The target was an alpha-carbonic anhydrase domain-containing protein from Leptonema illini, possibly represented here by a single domain.

Target sequence: MSIWRFSFVIFLVPLTYFAGGCSSGIATHRAFSDSKWESAASCDPVDISDTIISKRKDPVFDFGRVQYRRSGAAGGPIYEFSEGASLEYEGKRYSVRLLRMIAPSEHRVLGMPFLMELQIFAVSDDSAALALSIFVRKGKGRPALRSMIENGSGELTLSDLKPSYGGHYYYTGALPVPPCYSVPYIVMKSAIEASPEDIDEYLSRWPYAERSTGKSDRIEETE

Starting binder, a 64-residue minibinder: MSKLMDYLLEKYEEIKDLPIEEFKKKLDELVEFLEKKSGKKPTQEEKIKIDDILFLQMLKRAMQ

This is the structural model for those sequences.
Amino acid sequence: MSIWRFSFVIFLVPLTYFAGGCSSGIATHRAFSDSKWESAASCDPVDISDTIISKRKDPVFDFGRVQYRRSGAAGGPIYEFSEGASLEYEGKRYSVRLLRMIAPSEHRVLGMPFLMELQIFAVSDDSAALALSIFVRKGKGRPALRSMIENGSGELTLSDLKPSYGGHYYYTGALPVPPCYSVPYIVMKSAIEASPEDIDEYLSRWPYAERSTGKSDRIEETE
Amino acid sequence: MSKLMDYLLEKYEEIKDLPIEEFKKKLDELVEFLEKKSGKKPTQEEKIKIDDILFLQMLKRAMQ
């Protein structure tokens, strides 16, 4: 729980926040907090460097057939999925709900971004969220990715987006809007490939939307 | 960018409980309103922030 957003709300915006002596920063903090959510110190995606060895097991993917629908997003597409895909991580099952496509990647590894990143968000039965990032690099074509880029809706087998090899980074990340709600983030070490043509098609529709990166000192890395 | 984002975050509390399709429509209307008032289209940075707001709402709804 990032309760210390109390101090942020009160201290970081004292001049602009004072708003004629309206409620203390407590009301602002309480209005945006949910008992299920903790706030991170920053909403920024992270540069993955200086990792700690981890014994965590990889997620187990049960990525089946889904229908997808693109939402009207201005800087990059957001997709909703029908039922049909889940993953298991550390004894809990998460149903895949959303995917964001992002170019260049928001996460960086040793300061370097990938051409694209897929961010999958899944939700457990007890309403906990989990983020899963999969990097995309240039290589062979990938039918599911092409389909989603070219079409606003359709059907695909989500397993087409799975990395070929295991290994992942793990850290407590943040959702990108204040108050930066914390979310467990799995970042797969193995990228998937997409054709240069499909990546170019993506960029013709959604130009680069680079964002700043932050740091985390608690990034775990599996073998 | 900060003026657009400050306004949208302020309005978020008014629209956050709408059904997602109404939320999307309202968000689009707010962006259009600001475009007309300012005479400028959103920058790429502003576009990603608008998407972030939409995404947060979609995720929160997916969780409940």

The site comprised target strands bearing I78, L98, R100 and F121, bordered by loops that included S71–G76, L175–P178 and W206–R211. The binder engaged it mainly through helix 3. All structures and effects on binding were computed, and none was measured in the laboratory. Each step modified the baseline, the best design up to that point.

## Step 1

Due to K to W at position 47 and D to W at position 52, both in helix 3, the predicted interaction was undermined. W47 kept the lysine's contact with target A74 and added A73. W52 packed against target R100, P176 and V177 but could not form the aspartate's salt bridges to R100 and R211, and the binder shifted. Lost charge pairing was a plausible cause, although neither substitution was tested alone.

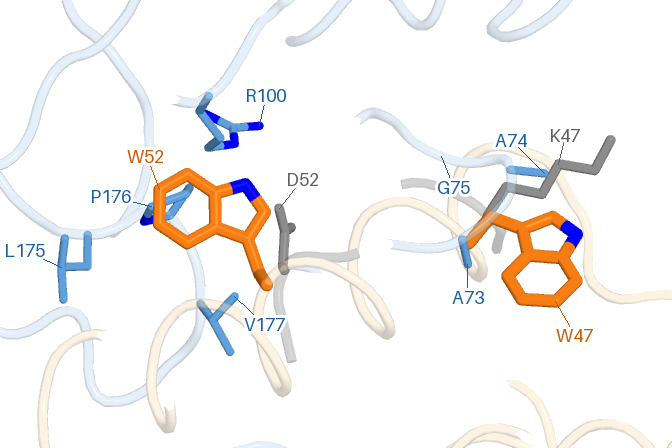
K47W and D52W near target A74, R100 and P176, with old side chains gray, new ones orange and target residues blue. Here and below, any dashes link polar atoms that lie close in one sampled model; the text follows the consensus of the predictions, so the two can differ.

## Step 2

The variant with D to Y at position 52 and A to E at position 62 was predicted to be strongly detrimental. It could not be placed reliably on the target. Tyrosine removed the charge facing target R100 and R211, while glutamate enlarged a residue that had fitted against target R97 near the end of helix 3. Either could have contributed.

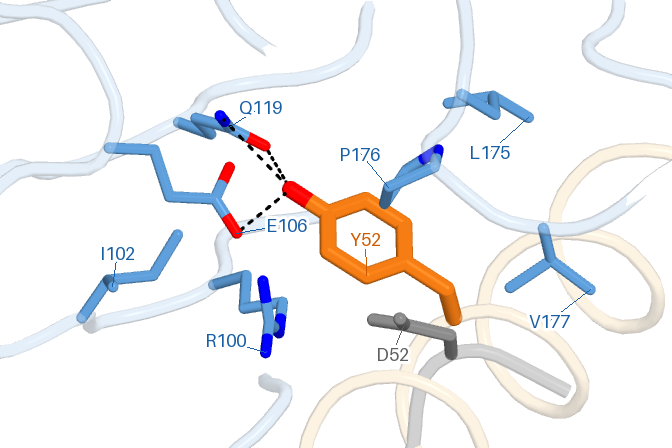
D52Y with target R100, E106 and P176.

## Step 3

With D to V at position 51, predicted affinity worsened greatly. In helix 3, D51 had hydrogen-bonded to the backbone of target A74, G75 and G76. Valine's side chain cannot accept hydrogen bonds, which probably explained why no dependable binding mode emerged.

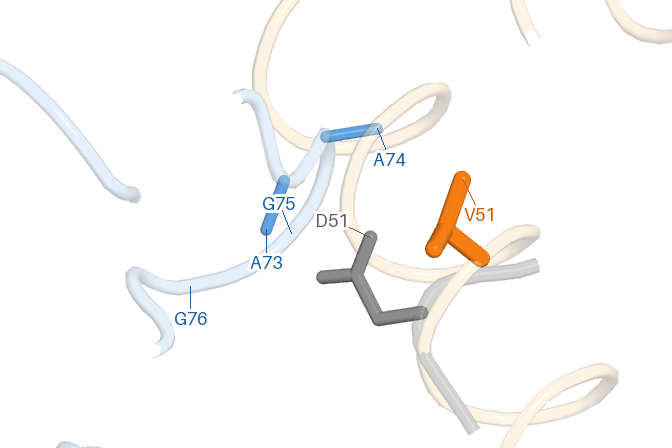
D51V laid onto the earlier design's pose, with target A73–G76.

## Step 4

For F to Y at position 55, the predicted binding outlook was negative. This helix 3 phenylalanine had rested on target I78, L98, R100, F121 and P176. Tyrosine lost F121, and the binder moved, giving up the backbone hydrogen bond between its M63 and target S127. The added hydroxyl appeared ill suited to this largely nonpolar patch.

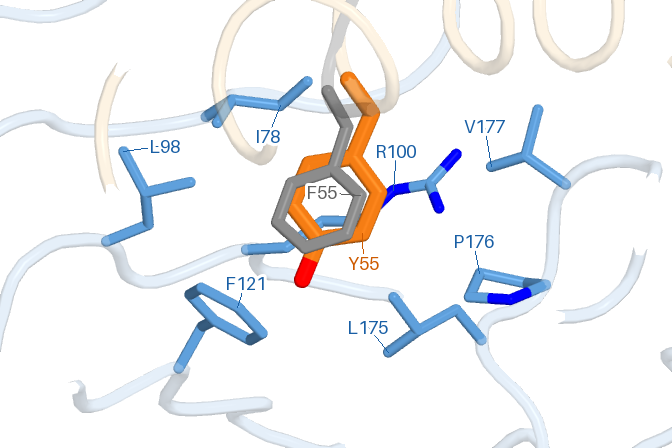
F55Y with target I78, L98, R100 and F121.

## Step 5

After E to R at position 13 and F to Y at position 55, the binder was predicted to hold the target more loosely than the baseline did. In helix 1, E13 had only grazed target A31, and R13 made no stable contact. Y55 again lost target F121, so the tyrosine was the likelier cause.

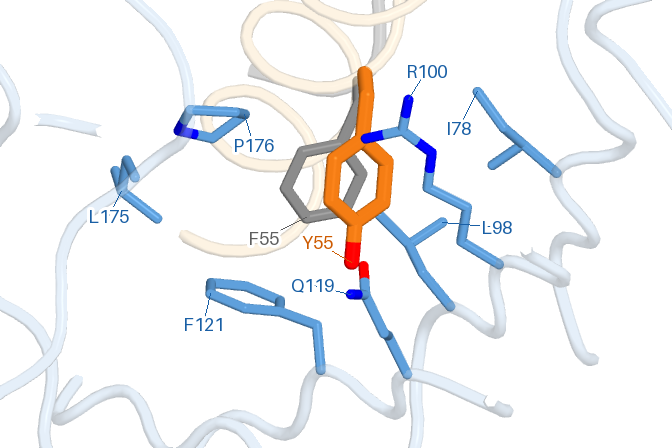
F55Y with target L98, R100, F121 and P176.

## Step 6

Due to F to R at position 55, the predicted interaction was severely undermined. No reliable arrangement of the complex was found. Arginine presumably fitted poorly because it brought a positive charge to a hydrophobic patch beside target R100.

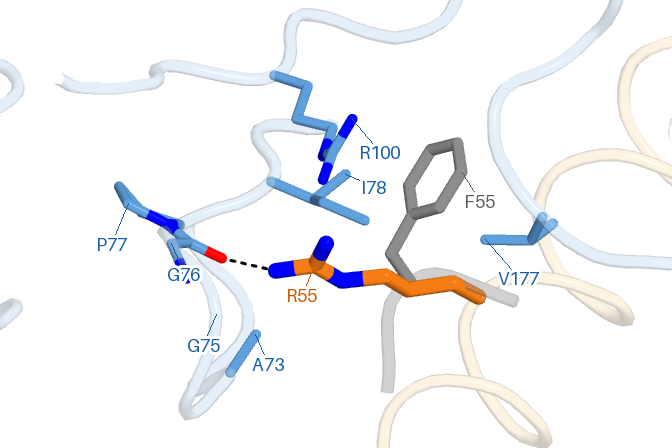
F55R with target I78, R100 and V177.

## Step 7

F to L at position 55 was predicted to be beneficial, and the variant became the baseline. Leucine retained target I78, R100 and F121 but released L98 and P176. As the binder shifted, its I48 reached target I102 and its L59 exchanged L98 for A129, while its D52 approached the like-charged E106. A smaller, still nonpolar side chain may have let the helix settle more favorably.

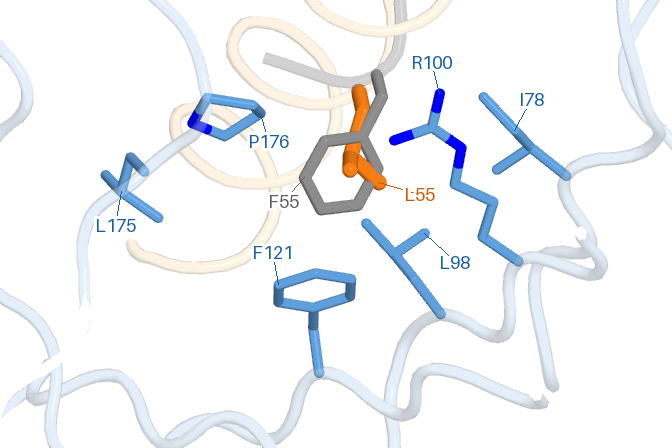
F55L with target I78, R100 and F121.

## Step 8

With D to V at position 51 on the new baseline, predicted affinity worsened sharply. The binder again lacked a credible placement, suggesting that L55 could not compensate for the lost hydrogen bonds to target A74–G76.

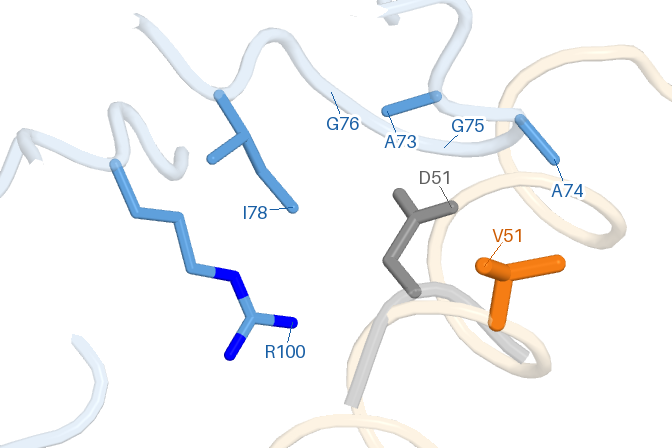
D51V laid onto the earlier design's pose, with target A73–G76 and R100.

## Step 9

For Y to F at position 7 with D to V at position 51, the predicted outlook was strongly negative. Y7, in helix 1, had made no lasting target contact, and the variant's position on the target was uncertain. V51 alone had produced the same result, so no effect could be assigned to F7.

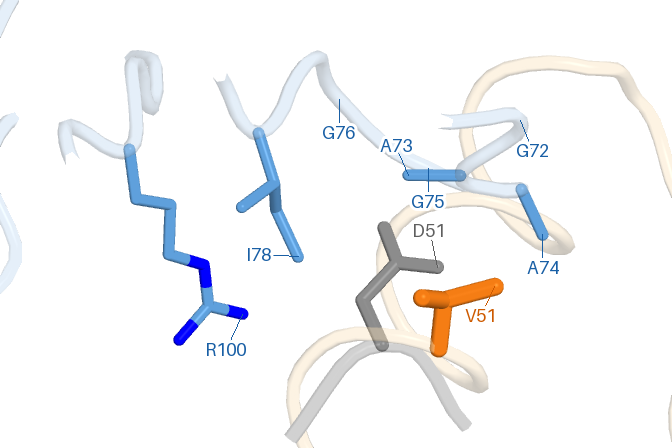
D51V laid onto the earlier design's pose, with target G72–G76 and I78.

## Step 10

After Q to M at position 44, the modelled hold on the target was looser than the baseline's. Methionine preserved this helix 3 residue's packing against target P207 and A209, but not its hydrogen bonds to the G75 and P207 backbone. The glutamine amide probably helped by linking these loops.

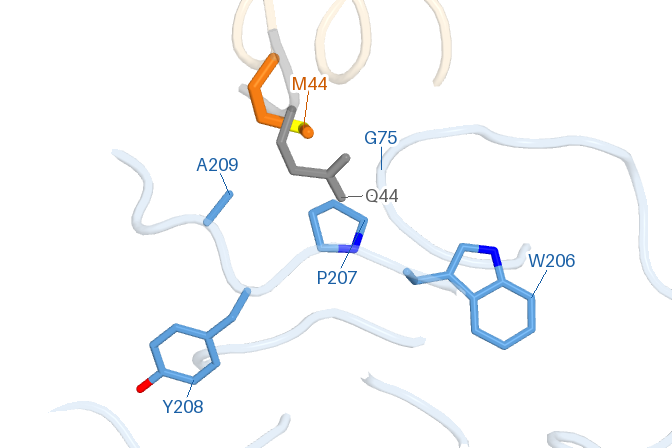
Q44M with target G75, P207 and A209.

## Step 11

Y to K at position 12 left the predicted interaction essentially undisturbed, and it was not retained. The helix 1 tyrosine had brushed target A31 and F32, and lysine made similarly faint contact with V177, consistent with a peripheral position.

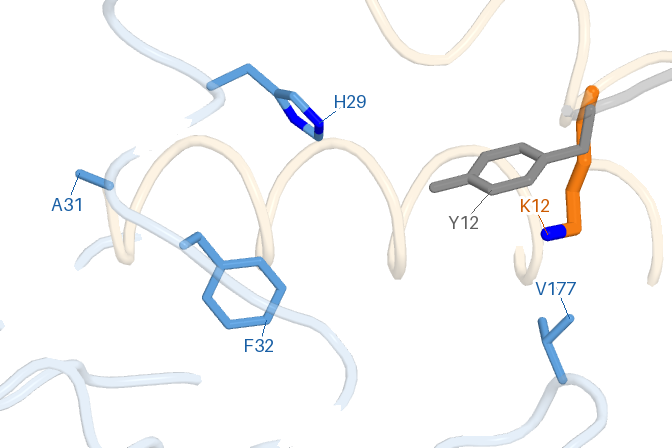
Y12K with target A31, F32 and V177.

## Step 12

D to L at position 52 was predicted to be highly detrimental. Leucine packed against target R100, P176 and V177 and removed the like-charge pairing with E106, but the salt bridges to R100 and R211 disappeared and the binder shifted. This single substitution suggested that charge pairing outweighed nonpolar packing here, in agreement with steps 1 and 2.

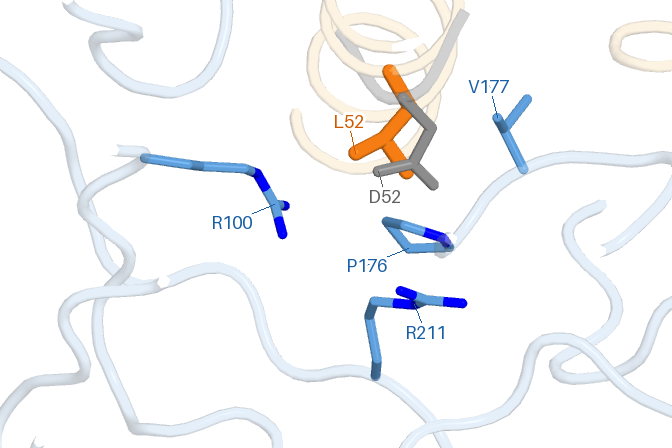
D52L with target R100, P176 and R211.

## Step 13

With I to K at position 48, predicted affinity worsened markedly. In helix 3, isoleucine had contacted target G75, I102, A209 and R211. Lysine formed a salt bridge with E106 but lay near the positive R100 and lost G75 and A209. The displaced binder also lost the hydrogen bonds made by its Q44. Repulsion and poorer fit apparently outweighed the new charge pair.

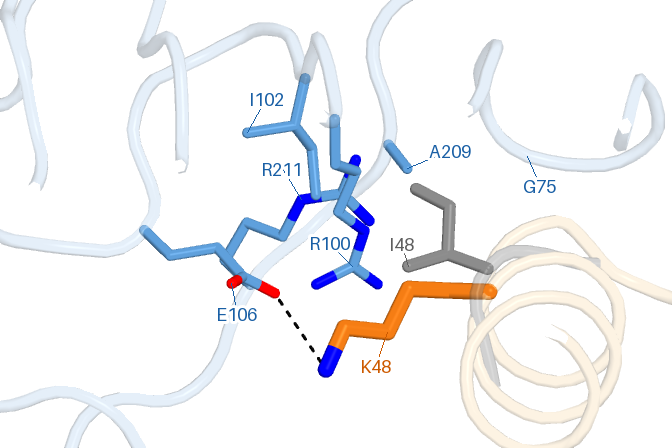
I48K with target R100, I102 and E106.

## Step 14

For I to V at position 48 with K to E at position 49, the predicted outlook was positive, and both entered the baseline. V48 kept target G75, A209 and R211, lost I102 and gained a hydrogen bond from its backbone to R100. K49 had been marginally in contact with target R211, whereas E49 had no consistent partner. The binder shifted, bringing its E45 to target A209 and the E210 backbone, and its M1 to P178. A smaller side chain at 48 or a more acidic surface near the target's arginines could have helped, but the two were not separated.

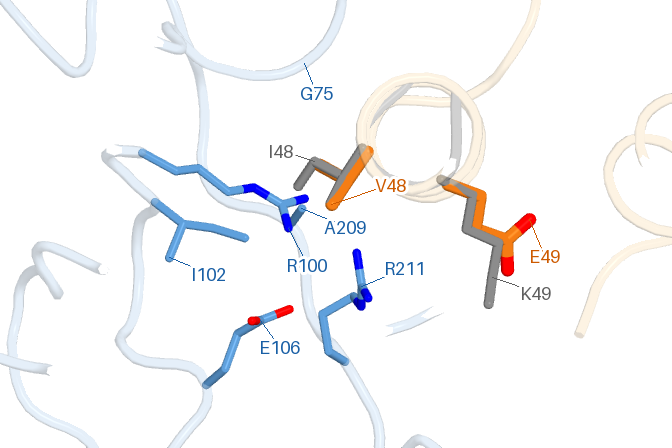
I48V and K49E with target R100, A209 and R211.

## Step 15

After K to E at position 24 and L to Y at position 56, the binder was expected to hold far more loosely than the baseline. In helix 2, K24 had skimmed target S71 and G72, while E24 formed a salt bridge with R69. In helix 3, Y56 kept the leucine's contacts with target L175 and V177 and added Y181. However, the binder moved, separating its L9 from target P178 and its E45 from A209 and E210. The local gains did not explain the outcome, and neither substitution could be singled out.

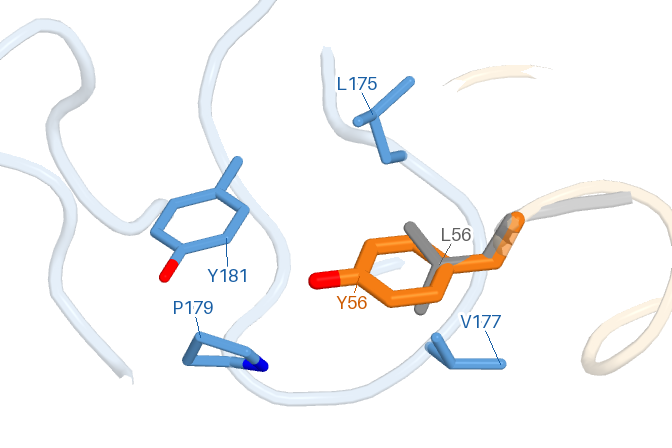
L56Y with target L175, V177 and Y181.

## Step 16

Due to D to V at position 51, the predicted interaction was again severely undermined. No trustworthy placement was obtained, pointing to a continued dependence on hydrogen bonds to the target's A74–G76 backbone.

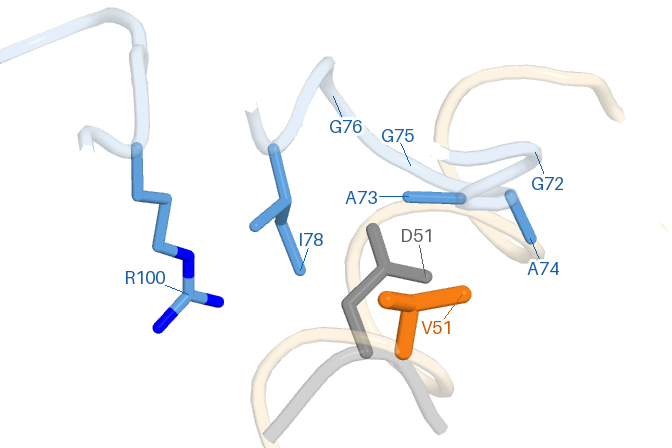
D51V laid onto the earlier design's pose, with target G72–G76 and R100.

## Final design and preferences of the site

The best design came from step 14 and carried V48, E49 and L55. It was predicted to bind far better than the starting design, with a confidently modelled interface.

Final sequence: MSKLMDYLLEKYEEIKDLPIEEFKKKLDELVEFLEKKSGKKPTQEEKVEIDDILLLQMLKRAMQ

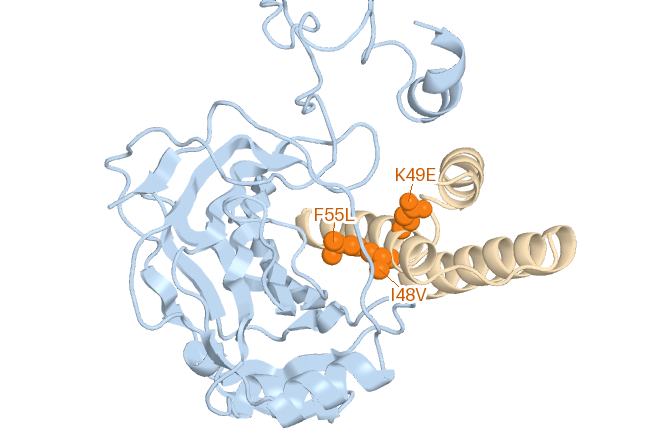
The whole final complex, with the target pale blue, the binder pale orange and side chains differing from the start as orange spheres.

The predictions favored a binder helix with polar anchors beside a nonpolar face. The anchors were D51 against the target's A74–G76 backbone, D52 paired with target R100 and R211, and Q44 bonded to the target's G75 and P207 backbone. Position 55 favored leucine over phenylalanine against target I78 and F121. Position 48 suited a compact nonpolar residue, with valine favored when accompanied by E49. Binder L56, M58, L59, A62 and M63 completed the nonpolar face, although none was varied alone.

The predictions disfavored hydrophobic replacements at 44, 51 and 52, tyrosine at 55, and positive charge at 48 or 55 near target R100. New contacts offered no reliable benefit when established hydrogen bonds or salt bridges were lost.